# A helical minibinder for RNA pyrophosphohydrolase

The target is RNA pyrophosphohydrolase from a Rickettsiales bacterium, and the binder is a 71-residue protein with three helices. Every structure and binding outcome described here comes from computer prediction, not from measurement.

Target sequence: MVSNSYRKGVGIFLISDKKKVWVGKRLDSDKYWQMPQGGIDTSETELQAMKRELKEETGIDNVKVLCSTKDWLKYDLPLNLRKKTWKGKYVGQLQKWYACEFLGRDSDIKLDTFNPEFKEWKWVEPQTITENVIPFKKNMYVELLENFKKYYT

Starting binder: DDDDQLLSALEDFRAPLHLQRAYRRRFLRKRAARRRLAASGGGSPADAAEIRRLDRQMDAVMRRVKAYFAQ

The site on the target mixes nonpolar and aromatic residues (Y75, L77, L81, W86, Y90, I134, F136) with basic ones (R7, R26, K84, K137), and includes a polar loop carrying D28, S29, D30 and K31. The binder's first helix spans much of this site, its second meets the polar loop, and its third lies against the target stretch from K83 to Y90. Each trial is compared with the working design, the best version so far, which at first is the starting binder.

Trial 1. The mutation F13->Y adds a hydroxyl to a first-helix ring that sits among target R7, Y75, L77, W86, Y90, G92 and Q93. Computed binding goes down sharply. The variant cannot be placed reliably on the target, so its contacts are unknown. A likely reason is that this pocket has neither room nor a hydrogen-bond partner for a polar group on the ring.

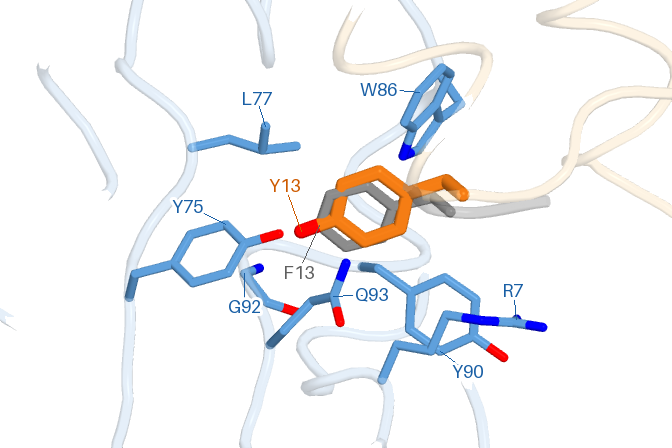
F13->Y with target R7, Y75, L77, W86 and Y90, showing the old side chain in gray, the new one in orange and target residues in blue. Dashes in these pictures mark polar contacts in a single prediction; some don't hold up in repeat predictions, and the text doesn't count them.

Trial 2. L6->F puts an aromatic ring in place of a first-helix leucine that rests against target L81 and K84. The result is a predicted loss. No dependable model of the complex emerges, but the broader, stiffer ring may fit this space less well than leucine does.

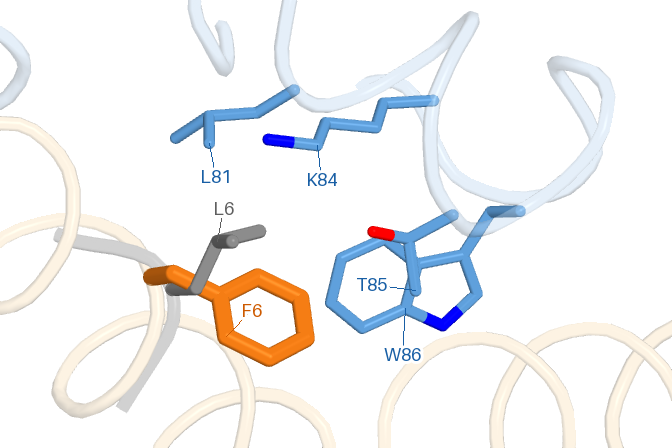
L6->F beside target L81, K84, T85 and W86.

Trial 3. In the third helix, K66->W replaces a lysine that hydrogen-bonds to the backbone of target K83 and lies along K84 and T85. The predicted loss is large, and the binder's placement becomes uncertain. Tryptophan probably cannot reproduce the way lysine's flexible chain follows the surface and delivers a donor to the backbone.

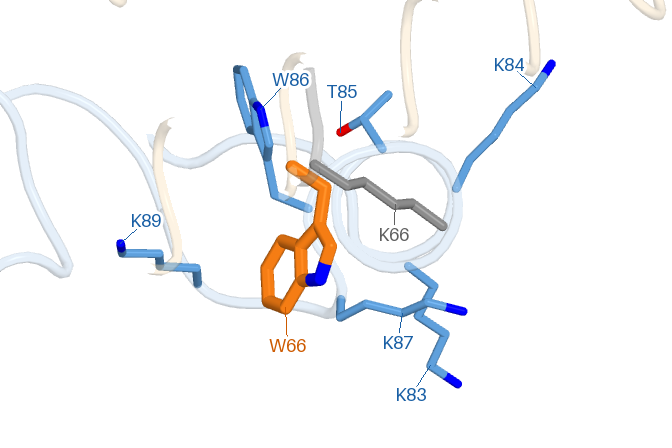
K66->W near target K83, K84, T85 and W86.

Trial 4. R14->E reverses a charge in the loop after the first helix, where the arginine touches the similarly charged target R7. Computed binding is about the same, so the working design keeps arginine. The glutamate does form a salt bridge with R7. Why this brings no benefit is unclear, though exposed charge pairs often contribute little because water competes for them.

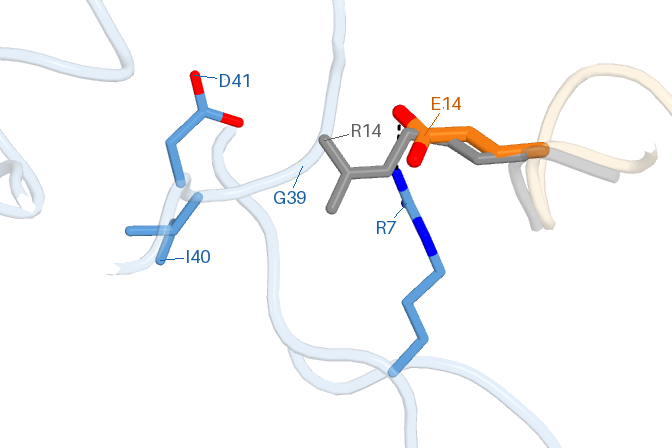
R14->E with target R7, G39, I40 and D41.

Trial 5. R31->N shortens a second-helix side chain that makes a salt bridge with target D30 and a hydrogen bond to the backbone of D28. Computed binding goes down. The new arrangement is too uncertain to read, but a short, neutral asparagine presumably lacks the reach and charge that suit this acidic loop.

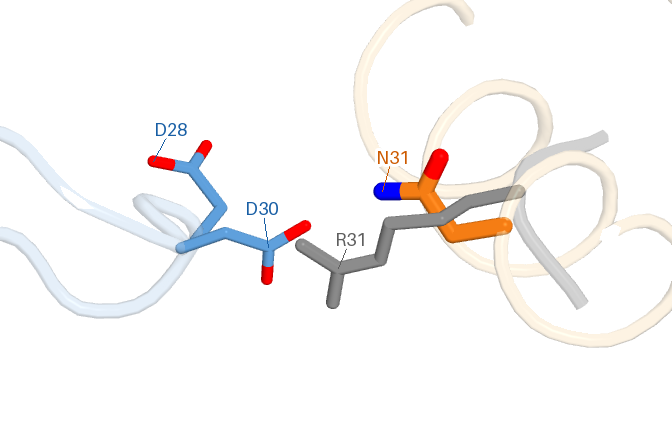
R31->N opposite target D28 and D30.

Trial 6. In the first helix, S8->V replaces a serine that hydrogen-bonds to target R26. This brings a predicted gain, and V8 enters the working design. Valine lies against both R26 and target I134, suggesting that nonpolar contact is worth more here than the hydroxyl's bond. Other contacts shift too: binder D4 gains bonds to target K31 and Y32, while binder D12 loses its hydrogen bonds to target Q37 and Y75.

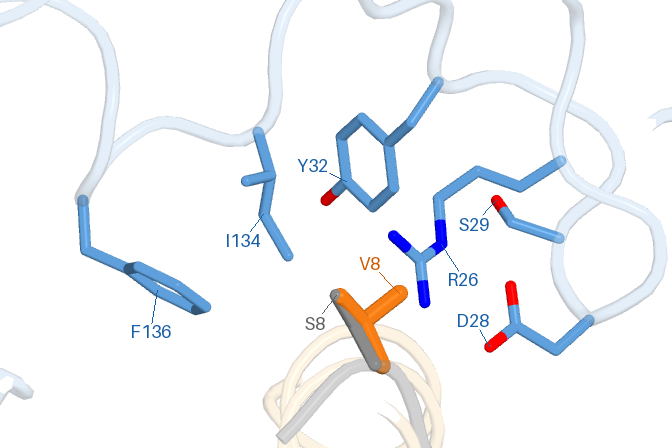
S8->V among target R26, Y32, I134 and F136.

Trial 7. V65->N makes a third-helix position polar where, in the working design, valine touches target T85. Computed binding barely moves, and valine stays. The asparagine has no consistent partner, while binder L10 picks up contacts with target T85 and W86. The valine's contact therefore seems minor or easily replaced.

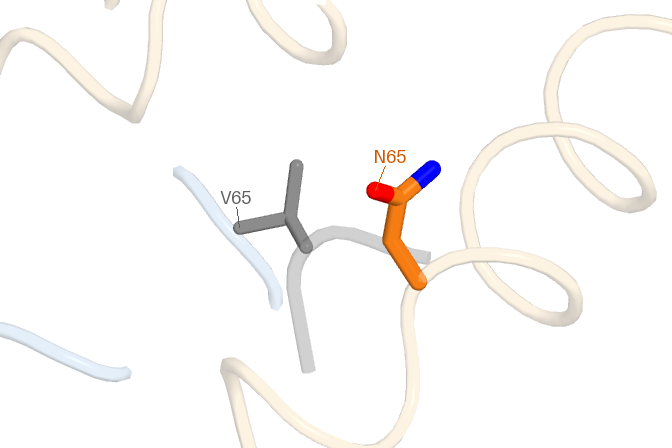
V65->N, with the old binder laid onto the new pose and no target residue close enough to draw.

Trial 8. F13->H puts a smaller ring into the pocket lined by target Y75, L77, W86 and Y90, all of which the phenylalanine touches. A large predicted loss follows, with no trustworthy bound structure. Histidine and tyrosine are both aromatic and both more polar than phenylalanine, so the pocket appears to need a nonpolar ring of this particular size.

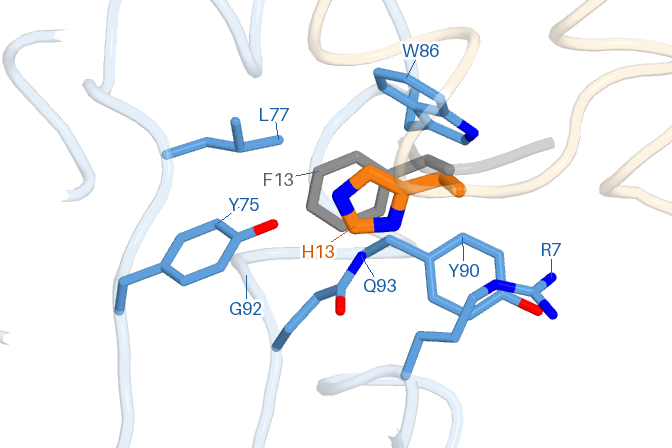
F13->H amid target R7, Y75, L77, W86 and Y90.

Trial 9. D4->E lengthens by one carbon a first-helix acid that forms a salt bridge with target K31 and a hydrogen bond with Y32. Computed binding goes up, and E4 is carried forward alongside V8. The glutamate trades those bonds for a hydrogen bond to target S29 while still resting on Y32. Its extra reach probably suits the loop, though new contacts elsewhere may help, including binder V8 with target F136 and binder D12 with target Q37.

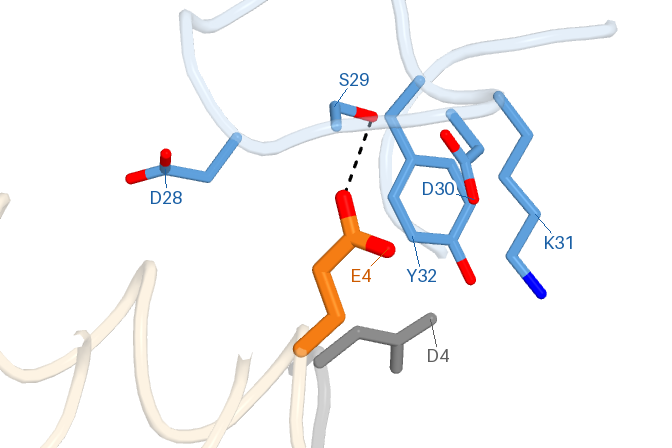
D4->E alongside target S29, D30, K31 and Y32.

Trial 10. D2->E makes the same extension near the start of the first helix, where the aspartate currently has no stable partner. There is no clear predicted change, and the mutation is not kept. Glutamate hydrogen-bonds to target N80 and pairs with K84. Aspartate makes those same contacts in the starting model, so the two acids may be interchangeable here.

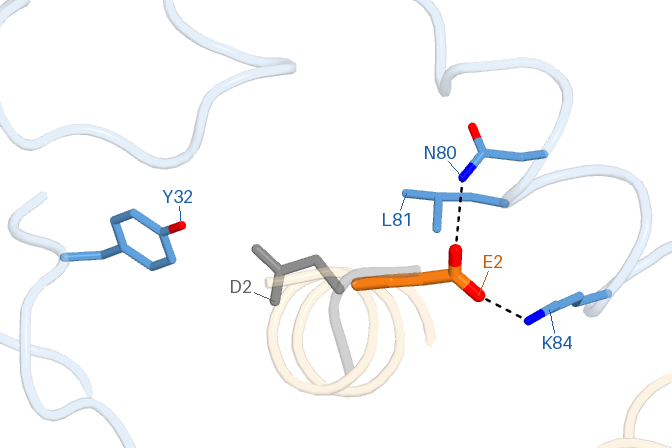
D2->E near target N80, L81 and K84.

Trial 11. L7->N swaps a first-helix leucine, which only grazes target D28, for a polar amide. Computed binding falls steeply, and the binder has no well-defined position on the target. So slight a contact does not explain the result. Leucine may instead support the binder's own structure, since asparagine is poorer both at forming helices and at packing between them.

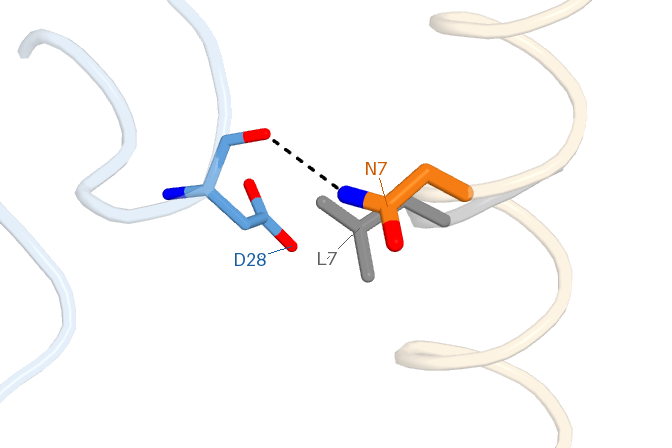
L7->N next to target D28.

Trial 12. A9->Y places a large ring on the first helix where alanine's methyl group now touches target L77. The outcome is a large predicted loss. Tyrosine reaches target L77 and T85, but binder F13 loses contact with target W86, and binder D12 and K66 lose hydrogen bonds to target Q93 and K83, respectively. The ring's bulk seems to push neighbouring parts of the interface out of place.

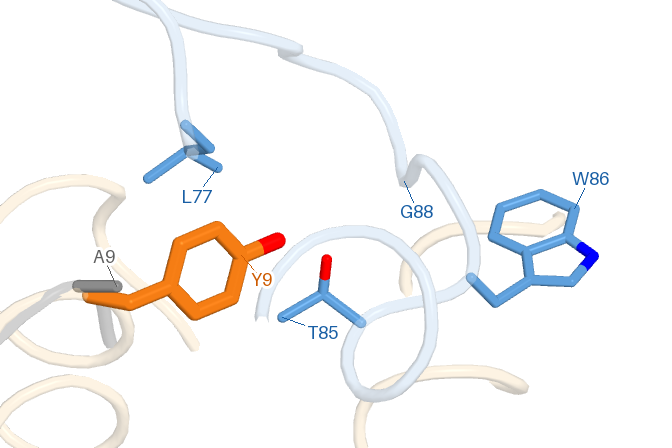
A9->Y with target L77, T85, W86 and G88.

Trial 13. A9->V gives the same alanine, still against target L77, a branched side chain. Computed binding rises, so V9 joins E4 and V8 in the working design. Valine keeps L77 and adds target W86 and F136, although binder V8 gives up its own contact with F136. Read together with tyrosine, this suggests a nonpolar hollow with room for only a little more than alanine.

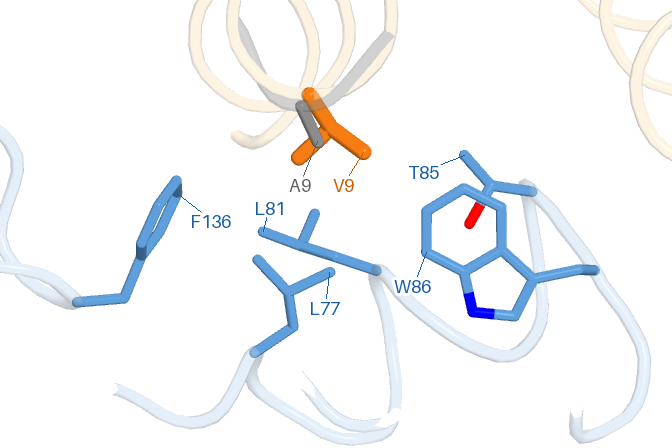
A9->V among target L77, L81, W86 and F136.

Trial 14. In the third helix, M62->Y replaces a flexible methionine that leans on target T85. Computed binding goes down by a wide margin. Tyrosine finds no lasting partner, binder K66 loses its bond to the target K83 backbone, and binder D2, engaged again in the working design, loses its bonds to target N80 and K84. A rigid ring may disturb how this edge of the binder settles.

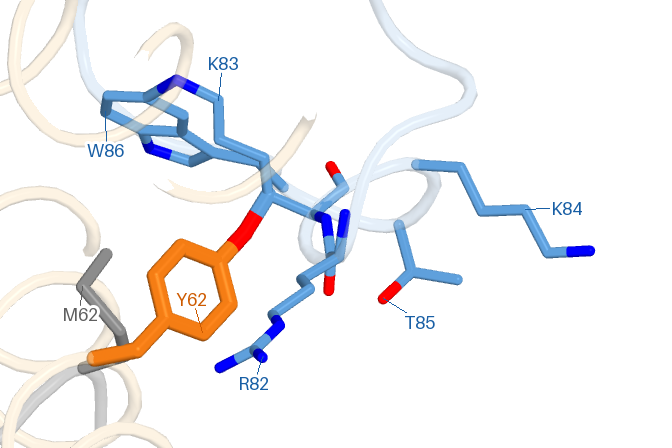
M62->Y beside target K83, K84, T85 and W86.

Trial 15. E4->R reverses the charge of the glutamate that hydrogen-bonds to target S29 and touches Y32. A predicted loss results. Arginine keeps the Y32 contact and forms a salt bridge with target D30, but it leaves S29 and comes close to the positive K31. The lost bond and the repulsion plausibly outweigh the new pairing.

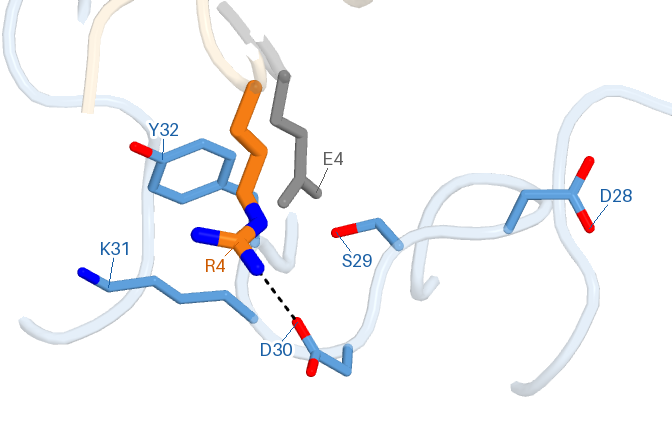
E4->R against target S29, D30, K31 and Y32.

Trial 16. E4->T puts a short, neutral residue in place of that same glutamate beside target S29 and Y32. Here the predicted loss is large. Threonine touches only Y32, binder D12 loses its bond to target Q37, and contacts around target D28 rearrange. Since threonine fares worse than arginine, reaching the loop with a polar group may matter more than the sign of the charge.

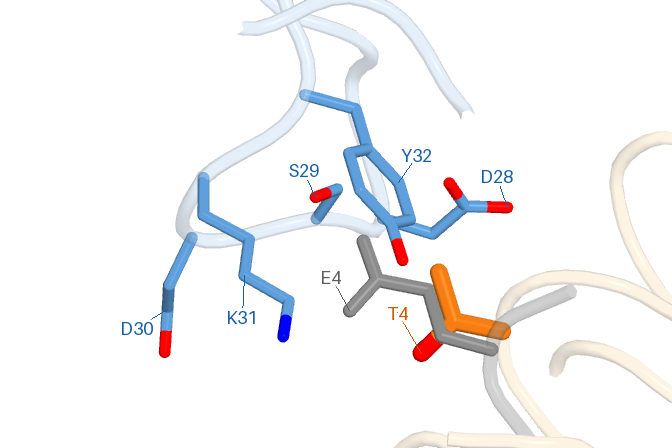
E4->T with target D28, S29, K31 and Y32.

Trial 17. E11->R changes a first-helix glutamate that forms a salt bridge with target R26. Computed binding holds roughly level, and glutamate remains. Arginine pairs instead with target E117 and hydrogen-bonds to the backbone of P116. With both charges available nearby on the target, one partnership apparently substitutes for the other.

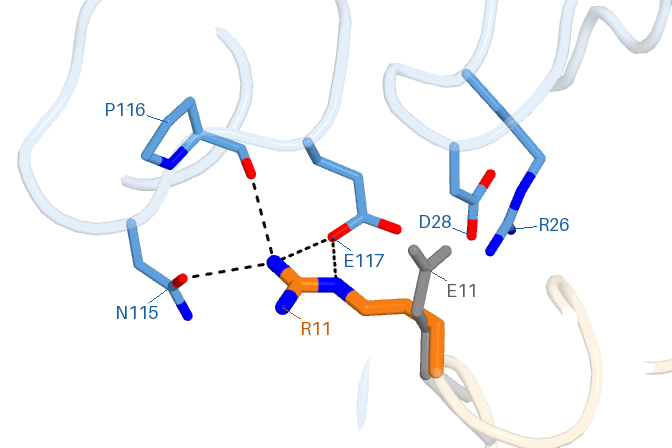
E11->R near target R26, P116 and E117.

Trial 18. M62->L exchanges the methionine on target T85 for a nonpolar residue of similar size. The prediction shows neither a clear gain nor a clear loss, so methionine is retained. Leucine only brushes target K84 and T85. Set against tyrosine, this implies that avoiding bulk matters more here than making close contact.

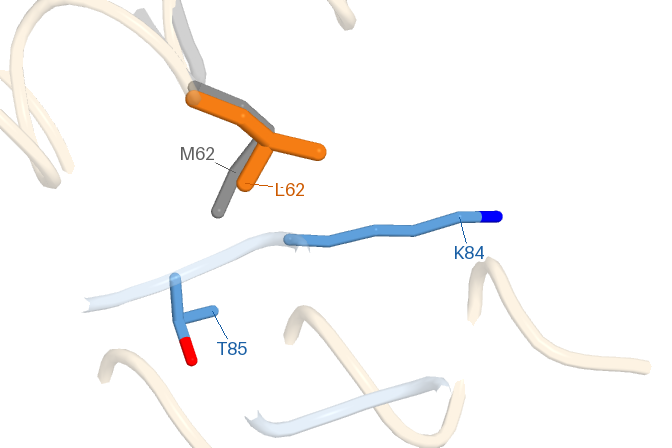
M62->L next to target K84 and T85.

Trial 19. R14->Y removes the positive charge of the binder's loop arginine, which lies near target R7. Computed binding is essentially unchanged, and the working design stands. Tyrosine rests against R7 and hydrogen-bonds both to it and to the backbone of target G39. As with glutamate, the added contacts bring no benefit, so this position probably contributes little.

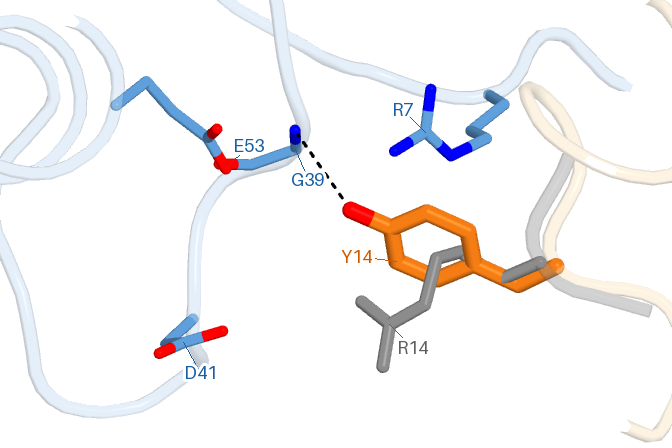
R14->Y with target R7, G39, D41 and E53.

The best design overall comes from trial 13 and carries D4->E, S8->V and A9->V, all in the first helix. Its predicted gain over the starting binder is large, although confidence in the modelled interface is only moderate.

Final binder: DDDEQLLVVLEDFRAPLHLQRAYRRRFLRKRAARRRLAASGGGSPADAAEIRRLDRQMDAVMRRVKAYFAQ

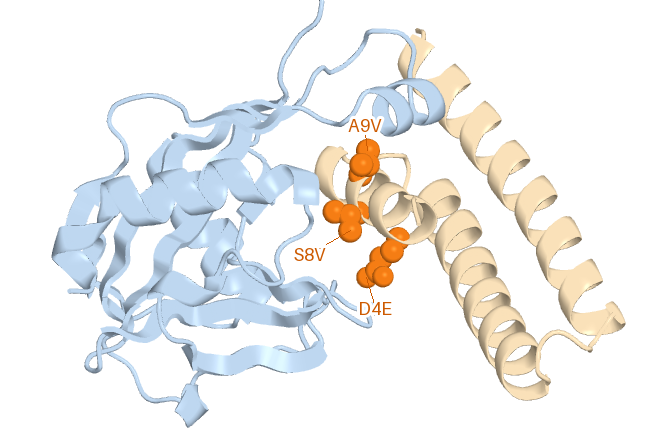
The whole final complex, with the target in pale blue, the binder in pale orange and the side chains from D4->E, S8->V and A9->V as orange spheres.

For this target, the predictions favor a binder whose first helix fits the nonpolar surface closely. Position 13 does best as phenylalanine, in the pocket formed by target Y75, L77, W86 and Y90. Valine suits position 8, against target R26 and I134, and position 9, against target L77, W86 and F136. Leucine is preferred over the alternative tried at position 6, and also at position 7 despite its scant contact.

Around this core, the predictions favor long polar side chains: glutamate at position 4 for target S29, arginine at 31 for target D28 and D30, and lysine at 66 for the backbone of target K83. Binder D12 pairs with target R26 and K137 in the model, but no trial tests its importance. Positions 2, 11, 14 and 65 tolerate the mutations tried, and position 62 accepts methionine or leucine.

The predictions argue against aromatic bulk at binder positions 6, 9, 62 and 66, polar rings at 13, and short neutral polar residues at 4, 7 and 31. They also show that a new salt bridge or hydrogen bond need not raise computed binding, so each mutation is best judged by what happens across the whole interface.